Interviewer: The target is the tRNA threonylcarbamoyladenosine biosynthesis protein TsaE, from Pseudomonadota: MEGEYLVRDASETQALGQSFAAVVTAPAMIHLQGDLGAGKTTFIQGMVRGFGTDVAVLSPTYTLVEEYTTKKGRVHHLDLYRISGPEEVESLGLRDRCGPEDIVLIEWPDRGGQAVPIPTWKVSLEYLDTGRSVSIAKTRE

The starting nanobody is: QLQLVESGGGLVQAGGSMRLSCAASRNIDKYSIGWHRQAPGKQRELVAKIGRDTTIYADSVKGRFTISRDNTKNTVYLQMNSLKVEDTAVYYCAARNRRDFTTYWGQGTQVTVSS

Structure prediction before any mutation:
Amino acid sequence: MEGEYLVRDASETQALGQSFAAVVTAPAMIHLQGDLGAGKTTFIQGMVRGFGTDVAVLSPTYTLVEEYTTKKGRVHHLDLYRISGPEEVESLGLRDRCGPEDIVLIEWPDRGGQAVPIPTWKVSLEYLDTGRSVSIAKTRE
Amino acid sequence: QLQLVESGGGLVQAGGSMRLSCAASRNIDKYSIGWHRQAPGKQRELVAKIGRDTTIYADSVKGRFTISRDNTKNTVYLQMNSLKVEDTAVYYCAARNRRDFTTYWGQGTQVTVSS
């Protein structure tokens, strides 16, 4: 699943996220990077659907964390865009979310500094004139 | 630390050609190199990217722009042909480590296409 991908719209972005979810197994730490509006949340929504859940996938815009019970484990979606610094990461309980059956998806991981664990996968989204370029890399076994 | 220096920008008439250069301070074999552009008031966008096995172009430049790499000079080029007024922007070179996504940016070079 590592590689470079072109997606034309939100539907294709979600479909790619769903395809990526098929190869992710718990435990996993997944960092998503990209500029505001680049499609990180859309990609994650596809991933959560792909992990297998019956509930509506929500954005953690104000809660900072959303949790899902899925067929592949417990999925934690964190959005660190609005945190004030790395010390706030502990208040979100990130340490307790990194167990053997957990999959953690983090938008804006750099906002958390050293408090954010080293990823098992990185995903990057970049703007194109039409659509996005999505890069997926595995960073550890 | 990787440093990137862009050159070759300037003023050109619509329909003309220009070549941008991005000189890296050291070997770039482990990096994907991209050209991005930002027009005033617009989002910075990827124009072209050259990786290990892939080359990507934005739809608006496909067939007109060519990205290439000279590893002996640690330099990446963007050949821009059939230039349009809409290509006017600051062009940035970026190098991203393919494994950890660490990214370095150049300072940018202005390209202005006059009608």

Designer: All structures and binding effects here come from computation rather than measurement.

Interviewer: Numbering sequentially along each chain, what does R99G in the nanobody's CDR3 do?

Designer: The modelled interaction gets much weaker. Arg99 only grazes the target's Ala137 and Thr139, yet with glycine no reliable pose emerges. Added loop flexibility may be the cause.

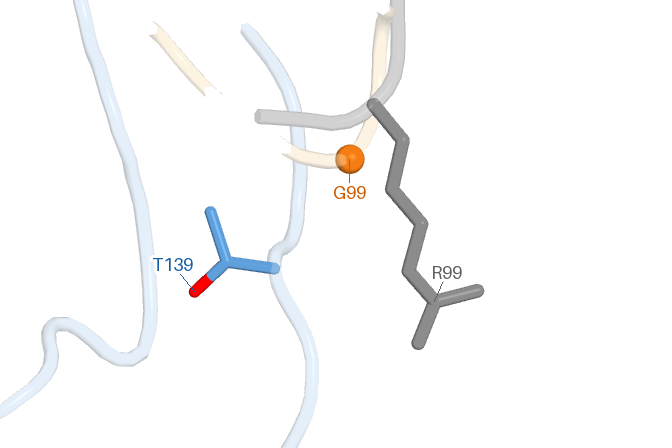
R99G near target Thr139, with the old side chain gray, the new one orange and target residues blue. Dashes in these pictures mark polar contacts in a single prediction; the description keeps to bonds found in a majority of the models.

Interviewer: What about I56E, in CDR2?

Designer: It is computed to be strongly unfavorable. Ile56 rests against target Leu6, while the glutamate candidate cannot be placed with confidence. A charge probably suits that hydrophobic spot poorly.

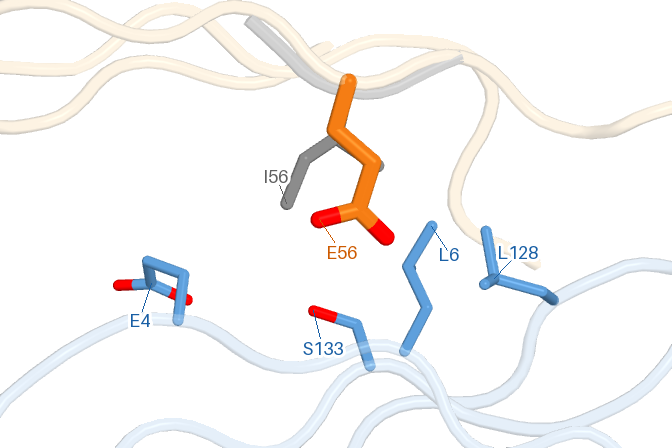
I56E laid onto the earlier pose, with target Glu4, Leu6, Leu128 and Ser133.

Interviewer: And T103D, in CDR3?

Designer: The modelled interaction weakens. Neither side chain holds a steady contact. Binder Ser32 and Lys49 gain contacts with target Glu4, but binder Arg96 loses its bonds to Glu126 and Ser135, and Phe101 leaves target Gln33. The added acid may disturb Arg96.

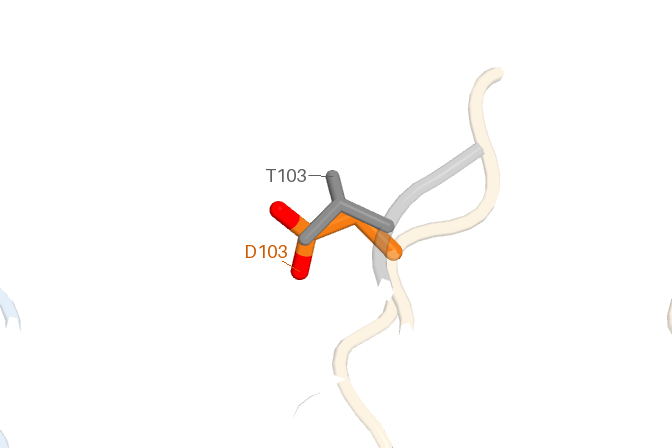
T103D, with no target residue close enough to draw.

Interviewer: How does K49H in CDR2 fare with R96S, R98L and F101Q in CDR3?

Designer: The set is computed to be very unfavorable, with no dependable pose. It removes Lys49's salt bridges to target Glu4 and Glu126, Arg96's bridge to Glu126 and Phe101's broad packing. No single mutation can be blamed.

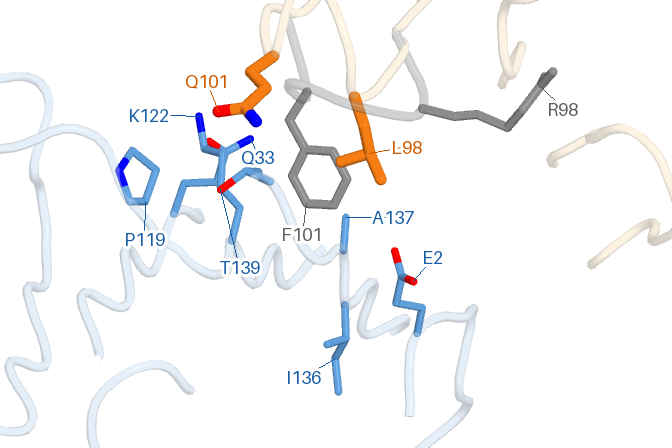
F101Q and R98L laid onto the earlier pose, with target residues including Gln33, Lys122 and Ala137.

Interviewer: And I56P, R96G, R99T and D100S together?

Designer: The modelled interaction is far weaker and the placement uncertain, so the starting nanobody remains the working design. Glycine cannot replace Arg96's hydrogen bonds to target Ser124 and Ser135, and proline may distort CDR2, but these effects are not separated.

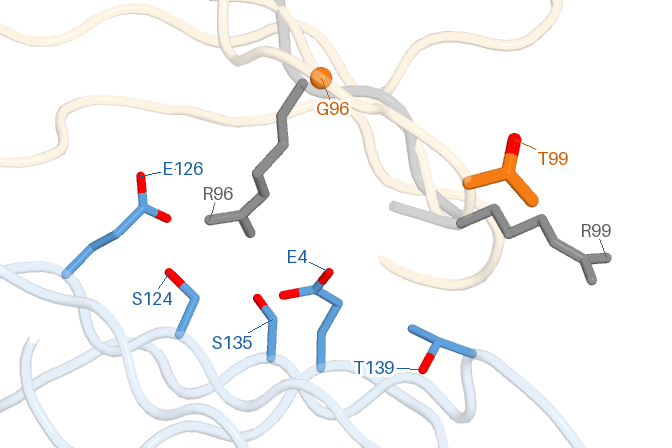
R99T and R96G laid onto the earlier pose, with target residues including Ser124, Glu126 and Ser135.

Interviewer: What happens with F101D?

Designer: The modelled interaction gets stronger, making this the working design. Phe101 lies against target Gln33 and the strands around Val123 and Ile136. Asp101 instead hydrogen-bonds to target His31, touches Pro109 and Asp110, and makes a backbone hydrogen bond with Gln33. Binder Asn97 gains a bond to Lys122 and Arg98 a salt bridge to Glu2, though Arg96 loses target Ser135. The benefit may come from the loop resettling.

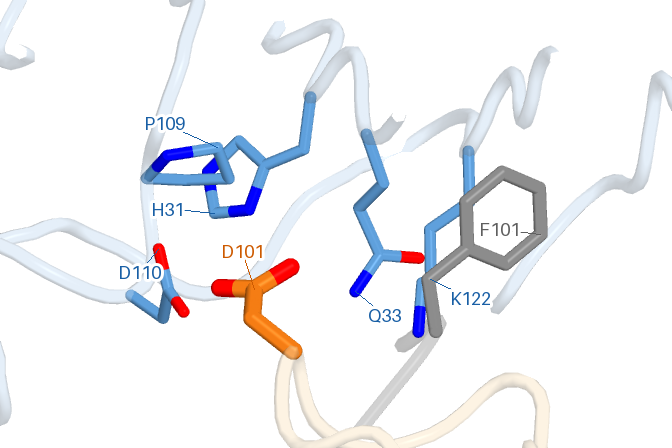
F101D, with the old binder laid onto the new pose near target His31, Gln33, Pro109 and Asp110.

Interviewer: And D101L at the same position?

Designer: It is computed to be favorable and is carried forward. Leu101 keeps the backbone bond with target Gln33 and nestles against Lys122, Val123, Ser135 and Ala137. The new bonds from binder Asn97 and Arg98 go, while Arg96 regains target Ser135, Lys49 bonds to Ser133 and Ile56 meets Leu6. Leucine seems to fit this strand surface well.

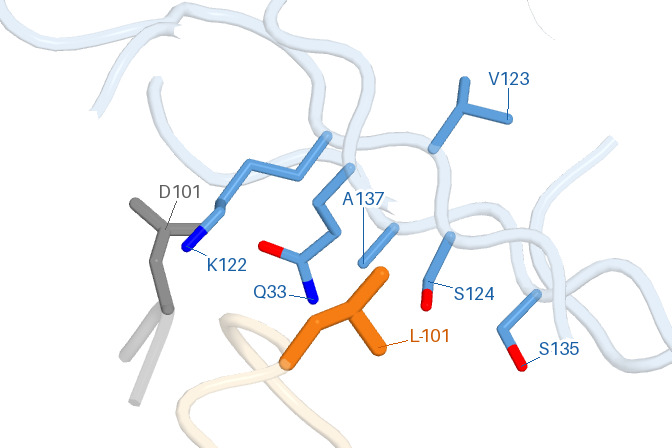
D101L, with the old binder laid onto the new pose near target Gln33, Lys122, Val123 and Ala137.

Interviewer: What does L101R do?

Designer: It makes the modelled interaction much weaker, leaving no trustworthy pose. A long, positive side chain plausibly fits badly where leucine lies against target Lys122.

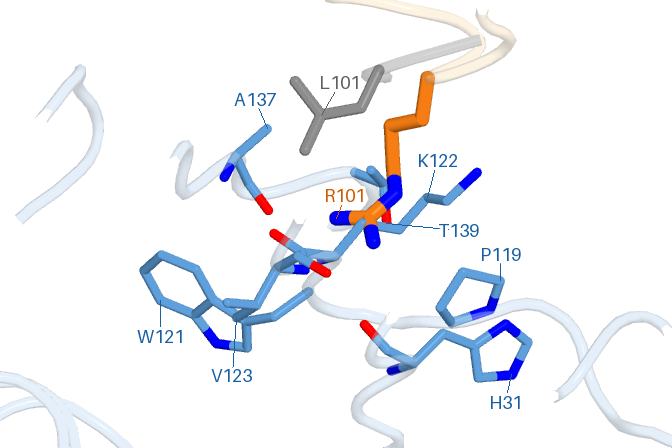
L101R laid onto the earlier pose, with target residues including Trp121, Lys122 and Val123.

Interviewer: How about R96Q, also in CDR3?

Designer: The modelled interaction strengthens, and Gln96 joins the working design. It keeps the hydrogen bonds to target Ser124 and Ser135 but gives up the salt bridge to Glu126, and binder Lys49 loses its bond to Ser133. A charge appears unnecessary here, though the contacts do not explain the gain.

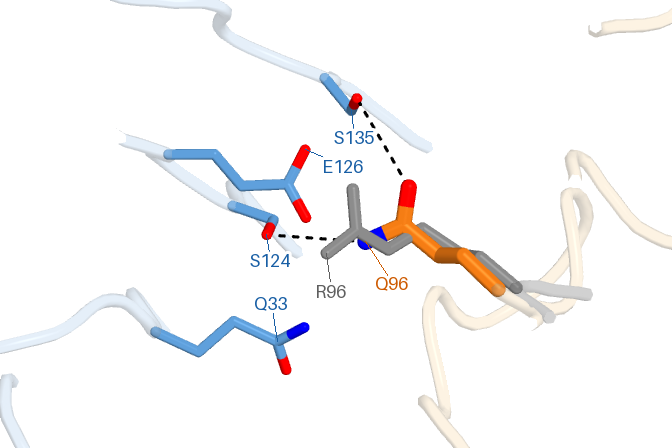
R96Q with target Gln33, Ser124, Glu126 and Ser135.

Interviewer: What of K49Y and A58M in CDR2, with R98F and D100Y in CDR3?

Designer: That combination is computed to be highly unfavorable and yields no convincing pose. Losing Lys49's salt bridges to target Glu4 and Glu126 is a plausible cause, but the other bulky replacements could also interfere.

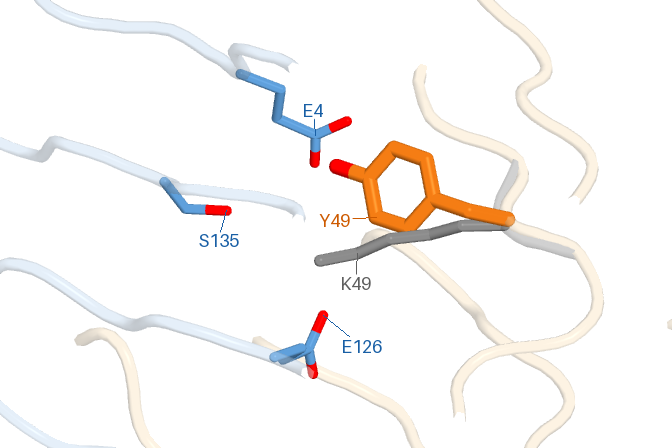
K49Y laid onto the earlier pose, with target Glu4, Glu126 and Ser135.

Interviewer: And L101F, restoring the starting residue?

Designer: The modelled interaction becomes much weaker. Phenylalanine leaves leucine's patch for target Arg95, Cys98 and Pro117, and binder Gln43 loses its hydrogen bond to Asp35. In this background, the larger ring may not fit the site.

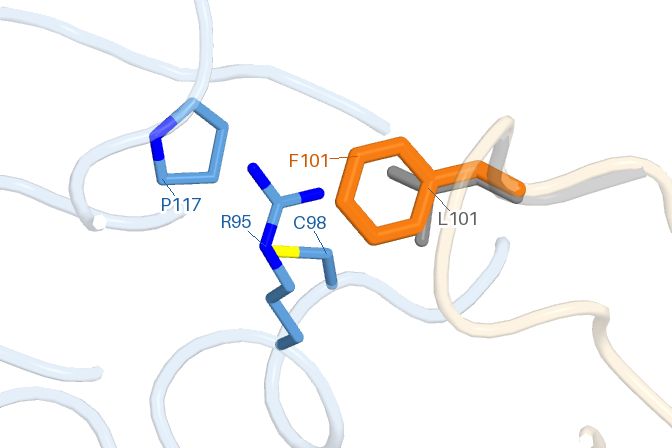
L101F, with the old binder laid onto the new pose near target Arg95, Cys98 and Pro117.

Interviewer: What does I33V in CDR1 do?

Designer: The modelled interaction is essentially unchanged. Neither residue steadily touches the target, and the working design keeps Ile33.

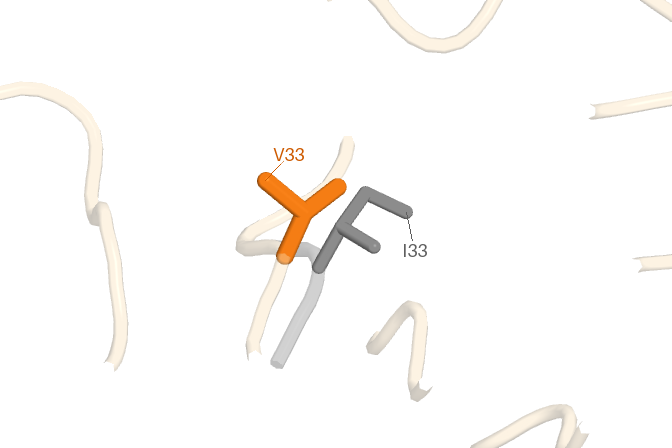
I33V, with no target residue near enough to show.

Interviewer: And R98V, in CDR3?

Designer: It is computed to be strongly unfavorable. Both residues merely brush target Ala137, and binder Ile56 gains packing against Glu4, so the contacts leave this drop unexplained.

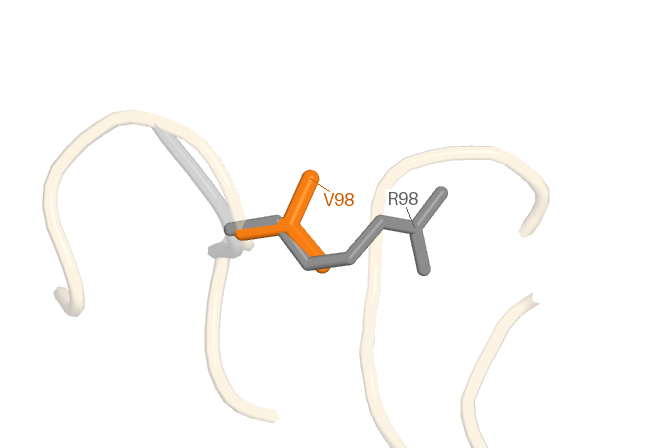
R98V, with no target residue within drawing range.

Interviewer: How does T103Y fare?

Designer: This candidate's modelled interaction is far weaker. Thr103 skims target Gln33, whereas tyrosine hydrogen-bonds to the backbone of target Cys98 and Gly99 and leans on Pro100. These contacts belong to a different pose, apparently a poorer one.

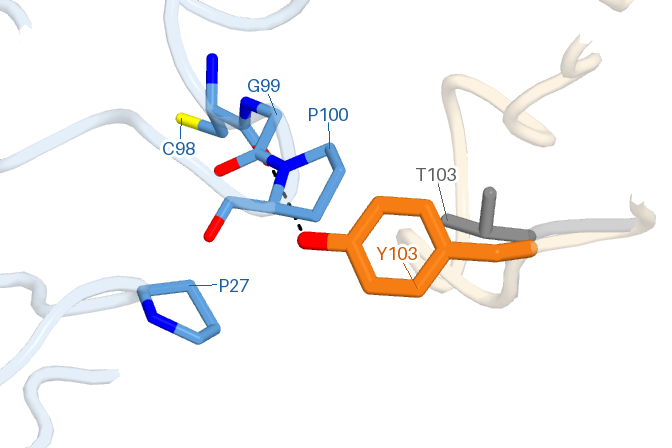
T103Y, with the old binder laid onto the new pose near target Cys98, Gly99 and Pro100.

Interviewer: What about S32R in CDR1, T55L in CDR2, and R98V and T103K in CDR3?

Designer: Together they are computed to be favorable, and all enter the working design. Arg32 forms a salt bridge with target Glu4, which serine hardly reaches, and Lys103 forms one with Glu126. Leu55 makes no steady contact, Val98 only brushes target Ala137, and Gln96 loses its bond to target Ser124. The new charge pairs may outweigh the cost R98V shows alone, but neither is tested separately.

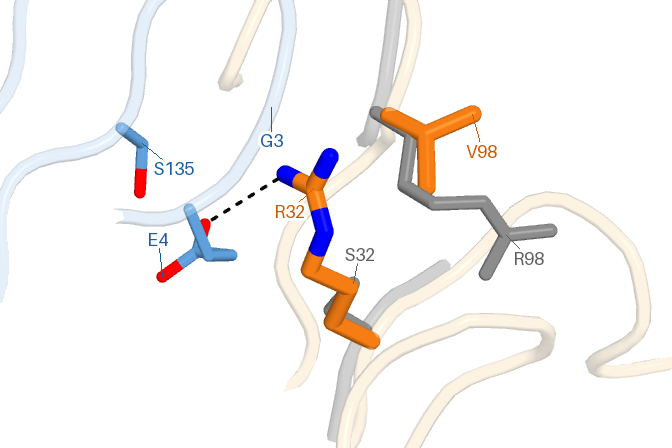
S32R and R98V with target Gly3, Glu4 and Ser135.

Interviewer: And R32S with D53G, T54S and I56L in CDR2?

Designer: The modelled interaction weakens sharply. Binder positions 32 and 54 both lose contact with target Glu4, while Leu56 still meets Leu6 and position 53 has no steady contact either way. Binder Gln43 loses target Asp35, and Gln96 trades Ser135 for Ser124. Releasing Glu4 is a likely contributor, though not isolated.

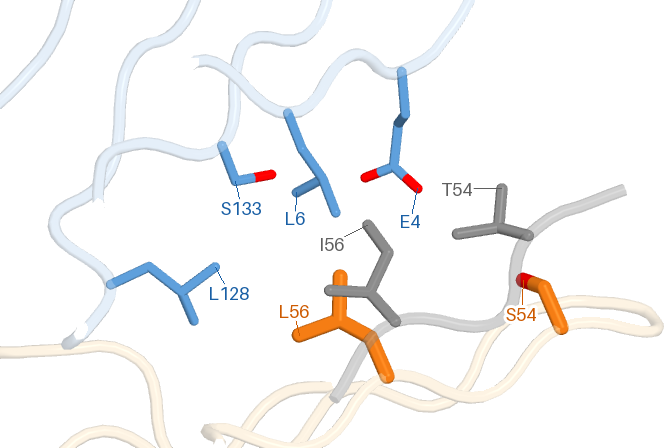
I56L and T54S with target Glu4, Leu6, Leu128 and Ser133.

Interviewer: Which design comes out best overall?

Designer: The one carrying S32R, T55L, R96Q, R98V, F101L and T103K. Its modelled interaction is much stronger than the starting nanobody's, and its interface is confidently predicted: QLQLVESGGGLVQAGGSMRLSCAASRNIDKYRIGWHRQAPGKQRELVAKIGRDTLIYADSVKGRFTISRDNTKNTVYLQMNSLKVEDTAVYYCAAQNVRDLTKYWGQGTQVTVSS

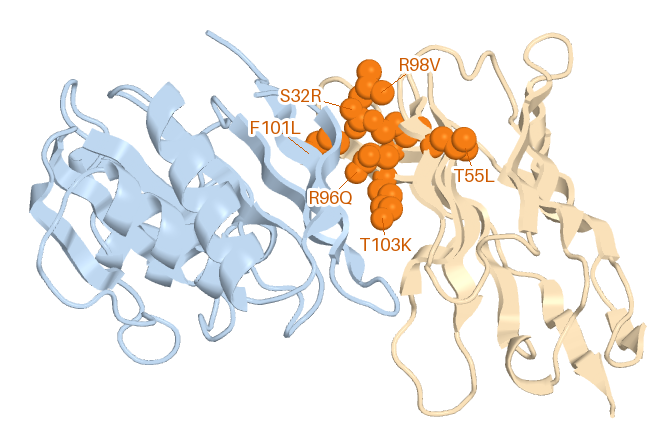
The final complex, with the target pale blue, the binder pale orange and side chains that differ from the start as orange spheres.

Interviewer: So what does this target want from a binder?

Designer: The predictions favor positive side chains facing target Glu4 and Glu126, supplied by Arg32, Lys49 and Lys103, although that evidence comes largely from combined mutations. They favor leucine at binder position 101 against the strands around target Val123, a neutral hydrogen-bonding glutamine at 96 beside target Ser135, and a hydrophobic residue at 56 on target Leu6.

The framework also carries the modelled interface, though no mutation probes it. Binder Leu46 pairs backbone to backbone with target Tyr127, Gln43 and Glu45 lie against that tyrosine, and Asp59 and Ser60 hydrogen-bond to the target loop at Asp129.

The predictions disfavor glutamate at binder position 56, glycine at 99, arginine or phenylalanine at 101, and aspartate or tyrosine at 103. They also suggest care with lightly contacting CDR3 residues, since replacing Arg98 or Arg99 alone can be costly.